# Reshaping a minibinder against a RelE/ParE family toxin

The target is a type II toxin-antitoxin system toxin of the RelE/ParE family, from Nocardioidaceae: MSVDLTEAVDYYRSIDADLPMRFADSYAQAVQQVWAHPTAIAEYLPGWRRVLLRTFPYLLVYAVDDEQIHVVGLFHTRRNPEFIKQTVGSRGDR

The starting design is a 78-residue minibinder: QDKDKDFILALVKLKFTEIAAFFKSKKQKEEVFKIIEALKKVDYKFLEKLYEKLVKNPDKLNDVDDLKKLIKEVEKDN

This is the structural model for those sequences.
């Protein structure tokens, strides 16, 4: 299951008051990187790509379809690769 | 407090970024990030109302103009 962004921010708030904004910035930077270079990163699975967030242990998983970006979700880097693969595959025809 | 404002601003930034990821235009995405920067100047109550509206009907937010309309709604309610 992909990370709920609200729950992640709540978690980081409980650790340090500065972490929520740093997490939001890291997420935004990953999205901006993907937007600037949609196909620069090789596919992780057929049709799906991933990029690591800076300073936080998460992977942004996304697809590119006719220059349109579809974000699948965010996954903690310790997740089993088979779990990520099953989650991505179940999203089907996008 | 500043902590509460920073928390709600982080939520708003995350939600705007999530929505903007589906926009077709680099120009619209850049405009969203300019709006996020401007939102750093508004008070906590404004951000709280904005976040409530953002999560209520996310499927209706398909371009920058939709986000601007939502901001205008919050301004009017103040």
């Amino acid at each position: 299951m992909s990370v709920d962004l609200t729950e992640a921010v709540d978690y980081y708030r409980s650790i340090d008051a500065d972490l929520p904004m740093r997490f939001a910035d890291s997420y935004a930077q990953a999205v901006q990187q993907v937007w600037a270079h949609p196909t620069a990163i090789a596919e992780y699975l057929p049709g799906w790509r991933r990029v690591l967030l800076r300073t936080f242990p998460y992977l942004l998983v996304y697809a590119v379809d006719d220059e349109q970006i579809h974000v699948v979700g965010l996954f903690h880097t310790r997740r089993n690769p088979e779990f990520i693969k099953q989650t991505v595959g179940s999203r089907g025809d996008r | 407090q500043d902590k509460d404002k920073d928390f709600i601003l982080a939520l708003v930034k995350l939600k705007f970024t999530e929505i903007a990821a589906f926009f077709k235009s680099k120009k619209q995405k850049e405009e969203v990030f300019k709006i996020i920067e401007a939102l750093k100047k508004v008070d906590y109550k404004f951000l709280e109302k904005l976040y409530e509206k953002l999560v209520k009907n996310p499927d209706k937010l398909n371009d920058v103009d939709d986000l601007k309309k939502l901001i205008k709604e919050v301004e009017k309610d103040n």

The site is a largely helical face of the target, running from Leu5 to Ala36, with strand residues around Ile69 alongside. Small and nonpolar side chains share it with the charged Asp10, Arg13, Asp18 and Asp25. The binder lays its first helix along this face, and its second helix reaches the target near Gln32 and Trp35.

None of these binders has been made or assayed; all structures and binding effects are computed. Each round modifies the reference, meaning the best design so far.

## Round 1: T17I

Introducing T17I greatly increases predicted affinity. In the binder's first helix, Thr17 lies against the target's Tyr27, Ala28 and Val31. Isoleucine keeps these neighbours and also reaches Trp35. Trading a hydroxyl for more hydrocarbon probably suits this nonpolar patch, even though binder Leu14 and Lys24 each give up a contact. T17I enters the reference.

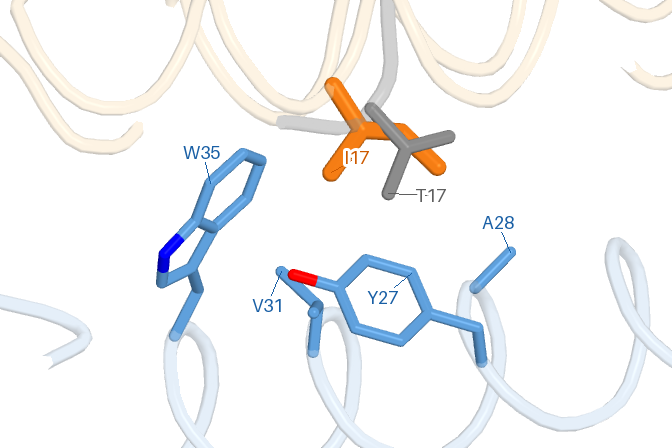
T17I beside target Tyr27, Ala28, Val31 and Trp35, with the old side chain gray, the new one orange and target residues blue. The close-ups each come from a single predicted structure, whose polar contacts are dashed; the text follows the consensus of the predictions, so the two can differ.

## Round 2: A20V

As a result of A20V, much predicted affinity is lost. The methyl of binder Ala20 rests on the target's Trp35, and with valine there the complex cannot be modelled reliably. A branched side chain may simply not fit so close to the indole ring. Alanine stays.

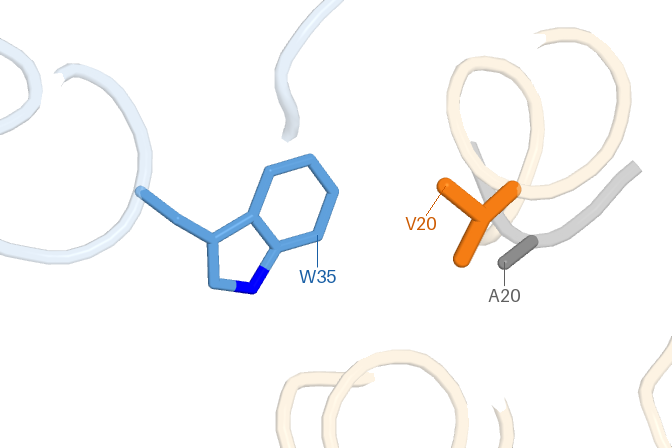
A20V beside target Trp35.

## Round 3: K29F

Relative to the reference, K29F makes the predicted interaction weaker. Lys29, in the binder's second helix, lies along target Trp35, while phenylalanine also touches Val31 and Gln32. However, binder Ile17, Ala20 and Phe33 all lose Trp35, and only Lys26 gains it. The new ring appears to displace better packing than it supplies, and it is dropped.

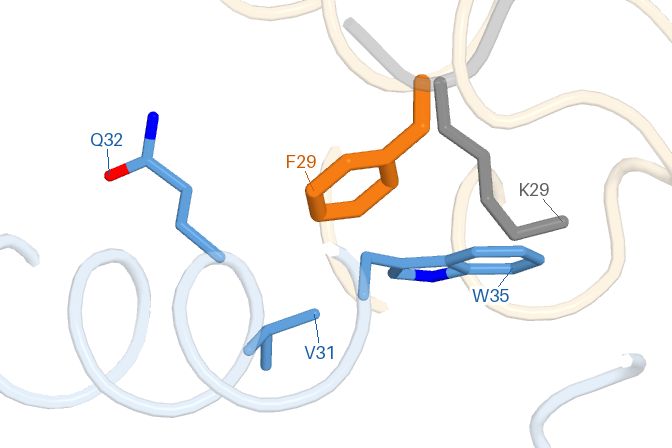
K29F with target Val31, Gln32 and Trp35.

## Round 4: D6E+F7E+A20S+K26Y

With the reference as the baseline, D6E+F7E+A20S+K26Y sharply lowers predicted affinity. No dependable binding geometry emerges. In the reference, binder Phe7 covers target Val9, Asp10, Arg13 and Pro20, Asp6 grazes Met21, Ala20 meets Trp35, and Lys26 hydrogen-bonds to the backbone of Ala36. Both ends of the interface are altered, so no single change can be blamed. None is kept.

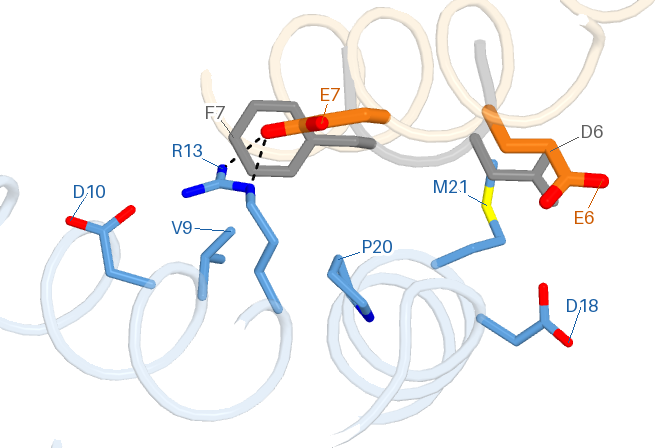
F7E and D6E with target Val9, Asp10, Arg13, Asp18, Pro20 and Met21.

## Round 5: F7Q+A20W+K24N+F33S

Introducing F7Q+A20W+K24N+F33S greatly decreases predicted affinity. Again the binder's placement is uncertain. It loses the Phe7 ring and also Phe33, which lies over target Ala28, Gln32 and Trp35, while a bulky tryptophan replaces Ala20. Binder Lys24 only brushes target Gln68 to begin with. Lost packing and crowding are both plausible causes, and the set is discarded.

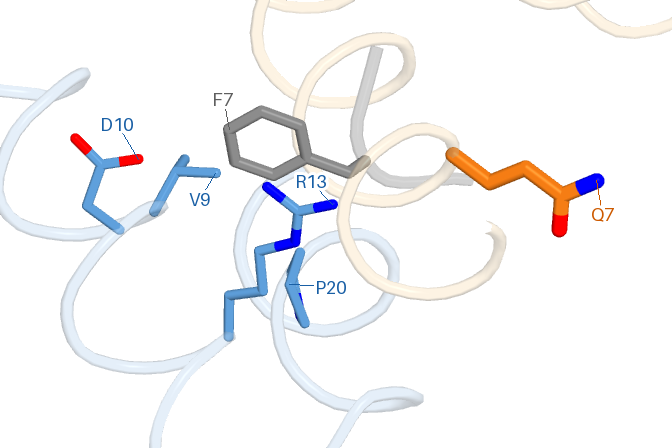
F7Q, with the variant laid onto the earlier design's pose, near target Val9, Asp10, Arg13 and Pro20.

## Round 6: D6E+L9Y+A10F+F33Y

D6E+L9Y+A10F+F33Y brings a large loss of predicted affinity. Binder Asp6, Leu9 and Ala10 gather around target Met21, with Ala10 also against Pro20. Enlarging all three could hold the helix off the surface, although the new hydroxyl at position 33 might also matter. The variant gives no trustworthy complex to settle this, and the reference stands.

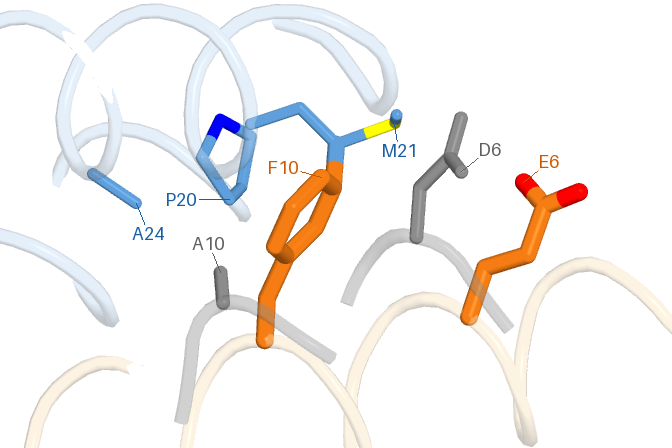
A10F and D6E with target Pro20, Met21 and Ala24.

## Round 7: K24L

Relative to the reference, K24L makes the predicted interaction much weaker. Lys24 sits in a binder loop, just brushing target Gln68, and leucine finds no lasting partner. Farther away, binder Phe7 loses target Asp10 and Leu11 loses Thr6, while Lys13 leans closer to Asp25. These small shifts do not explain so large a drop. Lysine stays.

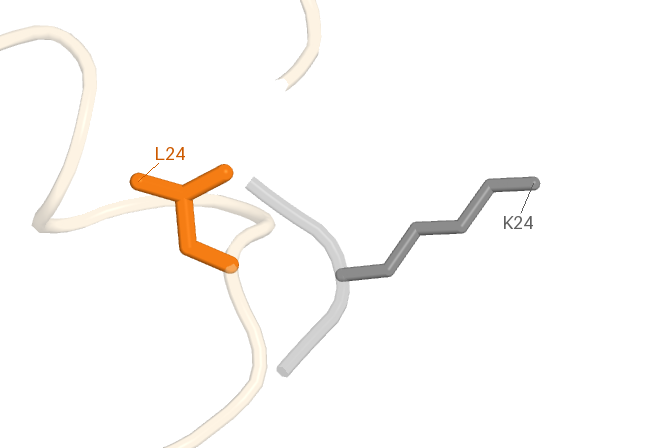
K24L, with no target residue close enough to be drawn.

## Round 8: F7Y

With the reference as the baseline, F7Y raises predicted affinity. Like the phenylalanine, binder Tyr7 lies against target Val9, Asp10 and Arg13. It gives up Pro20 but forms a hydrogen bond to Asp10. A ring with a polar tip seems well matched to a spot where hydrocarbon and charge meet. F7Y is carried forward.

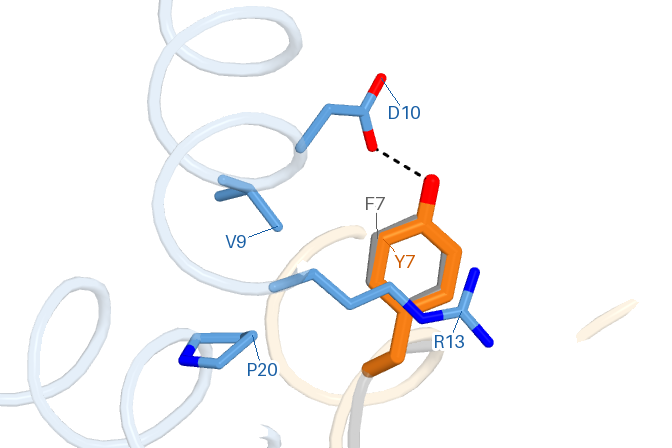
F7Y with target Val9, Asp10, Arg13 and Pro20.

## Round 9: K13I

Introducing K13I increases predicted affinity. Binder Lys13 touches target Ala24 and forms a salt bridge with Asp25. Isoleucine keeps only Ala24, but binder Lys40 takes over the salt bridge and Phe33 gains Val31. A few other contacts lapse, including binder Lys3's pairing with target Asp18. The likely benefit is a nonpolar, less flexible side chain over Ala24, with Asp25 still partnered. K13I joins the reference.

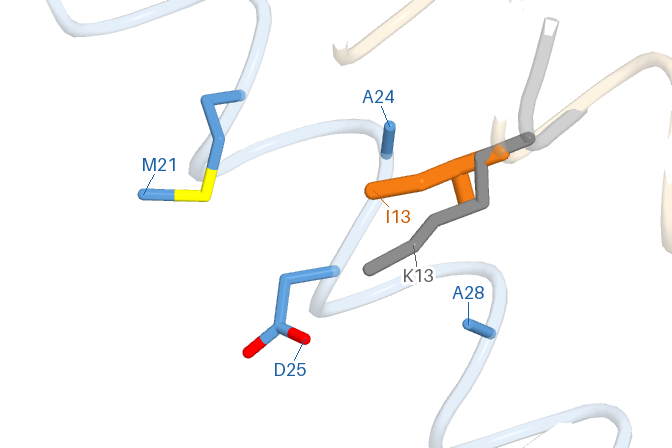
K13I with target Met21, Ala24, Asp25 and Ala28.

## Round 10: A21F

As a result of A21F, predicted affinity is essentially neither gained nor lost. Binder Ala21 touches only target Trp35, whereas phenylalanine extends to Val31 and the strand residues Ile69 and Val71. Binder Ala10 also picks up target Met21. There is evidently room for a ring, but the broader contact brings no clear benefit, and the change is not adopted here.

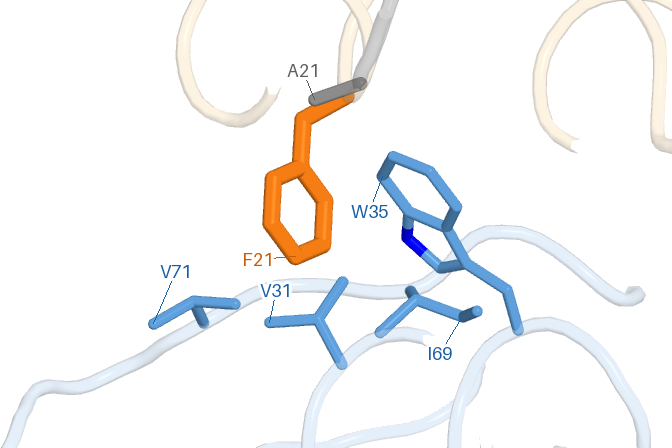
A21F with target Val31, Trp35, Ile69 and Val71.

## Round 11: D6R+A21F+F22R+F33M

Relative to the reference, D6R+A21F+F22R+F33M makes the predicted interaction stronger. Binder Arg6 keeps the aspartate's contact with target Met21, adds Ala17 and forms a salt bridge with Asp18. Phe21 sits as in round 10, Met33 retains Phe33's contacts with target Ala28, Val31, Gln32 and Trp35, and neither residue at binder position 22 engages the target consistently. A21F alone was neutral, so the gain presumably needs at least one of the others. All four are carried forward.

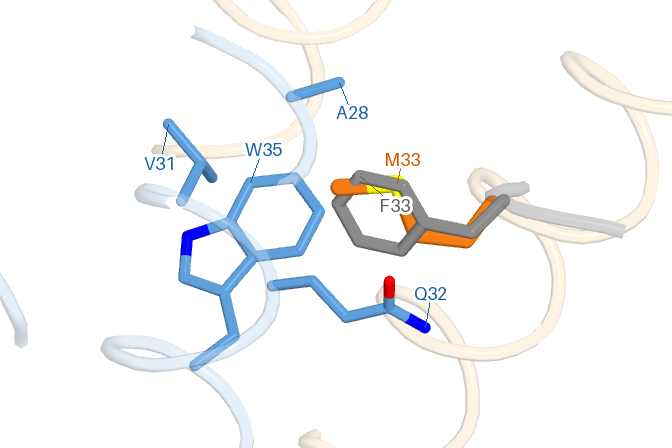
F33M with target Ala28, Val31, Gln32 and Trp35.

## Round 12: L14W

With the reference as the baseline, L14W lowers predicted affinity substantially. Binder Leu14 nestles among target Leu5, Phe23, Ala24 and Tyr27. Tryptophan retains Leu5 and Tyr27 but loses the other two, suggesting that it is too broad to seat in this hollow. Binder Arg6 moves closer to target Asp18 without making up for it. Leucine stays.

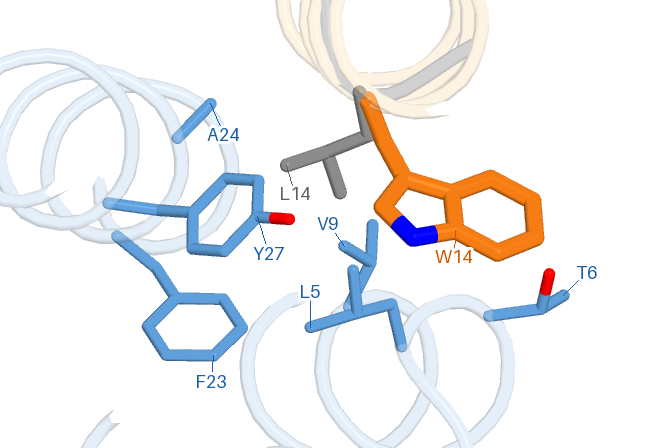
L14W with target Leu5, Thr6, Val9, Phe23, Ala24 and Tyr27.

## Round 13: A20G

Introducing A20G leaves predicted affinity about unchanged. Without its methyl, binder position 20 hardly meets target Trp35, though binder Val32 now does. Set beside A20V, this suggests that smallness matters more here than the methyl's own contact. The reference keeps alanine.

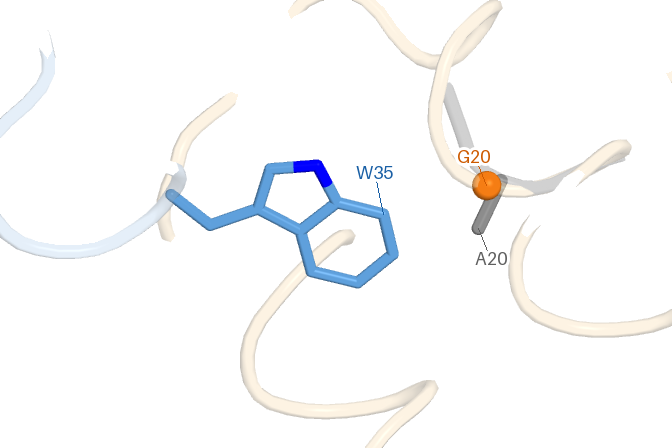
A20G beside target Trp35.

## Round 14: K3D+R6D+A10S+K26R

K3D+R6D+A10S+K26R produces no clear gain or loss of predicted affinity. Binder Asp3 settles against target Ala17, which Lys3 only grazes, while Asp6 keeps Met21 but loses Ala17 and the Asp18 salt bridge. Binder Ser10 preserves alanine's contacts with target Pro20 and Met21, and Arg26 preserves the backbone hydrogen bond to Ala36. The salt bridge thus looks dispensable, unless the other changes compensate. The set is not adopted.

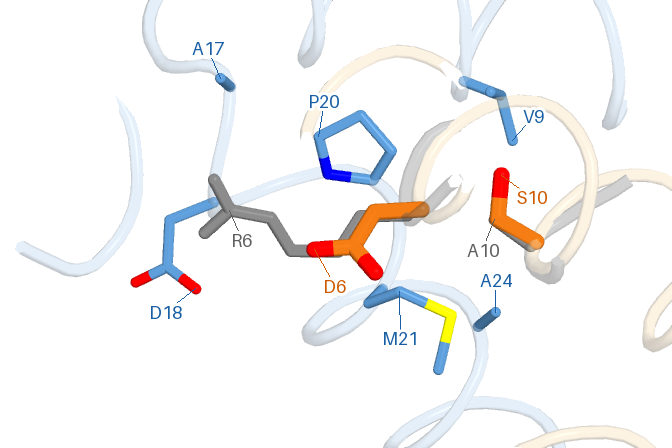
A10S and R6D with target Val9, Ala17, Asp18, Pro20, Met21 and Ala24.

## Round 15: Y7E

Relative to the reference, Y7E makes the predicted interaction weaker. Glutamate forms a salt bridge with target Arg13, but gives up tyrosine's contact with Val9 and its hydrogen bond to Asp10. Binder Asp4 loses its own bridge to Arg13, so one ion pair merely replaces another. Binder Leu11 and Leu14 also lose target Val9 and Leu5, respectively, while Glu18 gains Met1. The ring seems worth more than the charge, and tyrosine stays.

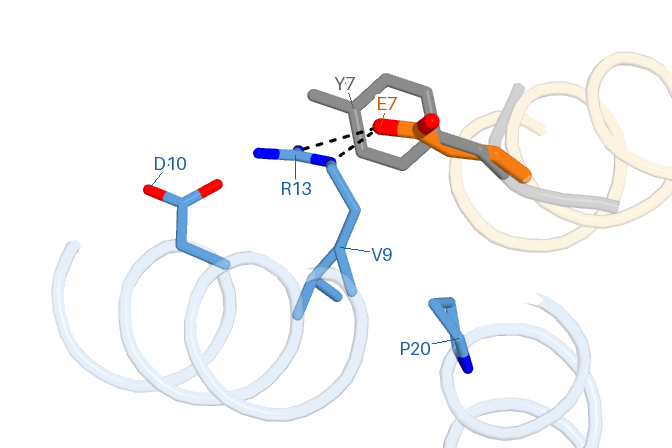
Y7E with target Val9, Asp10, Arg13 and Pro20.

## Round 16: A20Q

With the reference as the baseline, A20Q sharply lowers predicted affinity. Glutamine leaves target Trp35 and only skims Val31. Binder Ile17 and Phe21 lose Trp35 too, and Lys26 loses its hydrogen bond to target Ala36. The longer side chain appears to pry this end of the interface open, and it is not kept.

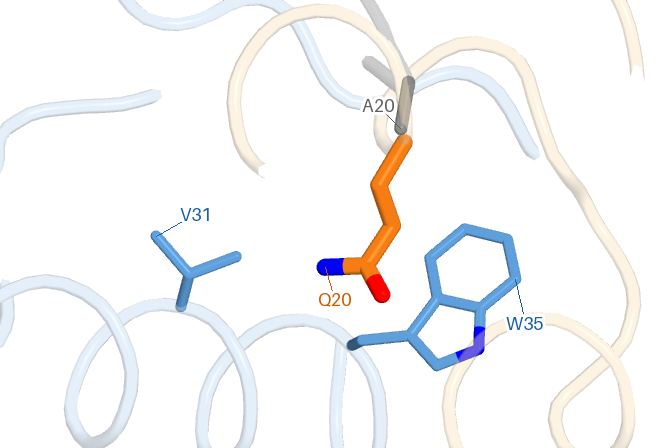
A20Q with target Val31 and Trp35.

## Round 17: A20D

Introducing A20D greatly decreases predicted affinity. Aspartate holds no stable contact with the target, and binder Ile17, Phe21 and Lys26 suffer the same losses as with glutamine. Burying a charge would be costly, but since valine and glutamine also fare badly, size is the likelier common cause. Alanine stays.

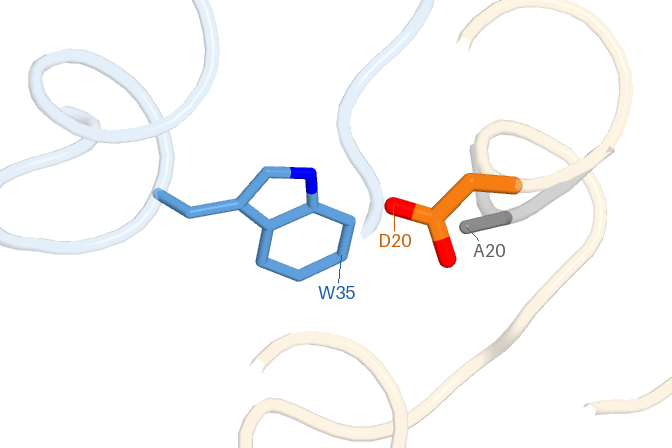
A20D beside target Trp35.

## The final design

The best design is that of round 11, carrying D6R+F7Y+K13I+T17I+A21F+F22R+F33M: QDKDKRYILALVILKFIEIAFRFKSKKQKEEVMKIIEALKKVDYKFLEKLYEKLVKNPDKLNDVDDLKKLIKEVEKDN

It is predicted to bind far more strongly than the starting design, and its interface is modelled with confidence.

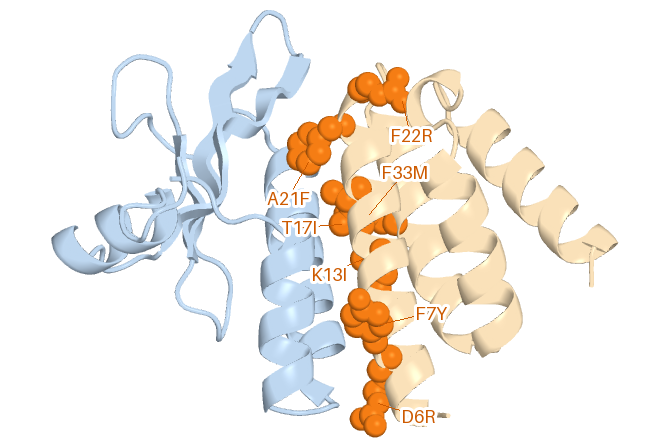
The whole final complex, with the target pale blue, the binder pale orange and side chains that differ from the start as orange spheres.

## What this target wants

The predictions favor a nonpolar, closely fitted stripe along the binder's first helix: isoleucine at 13 over target Ala24, leucine at 14 between Leu5, Phe23 and Tyr27, and isoleucine at 17 reaching Val31 and Trp35. Binder position 7 does best with tyrosine, which covers target Val9 and Arg13 while hydrogen-bonding to Asp10.

Around target Trp35, binder position 20 should be alanine or glycine. Position 21 accepts phenylalanine, and 33 can be phenylalanine or methionine. Lysine or arginine at binder position 26 preserves the hydrogen bond to target Ala36. Salt bridges from binder Asp4, Arg6 and Lys40 line the edges, though none is shown to be essential.

The predictions argue against larger side chains at binder position 20, tryptophan at 14, phenylalanine at 29, glutamate at 7 and, for unclear reasons, leucine at 24. Extra contact is not enough in itself, particularly when it costs neighbouring residues their hold on the target's Trp35.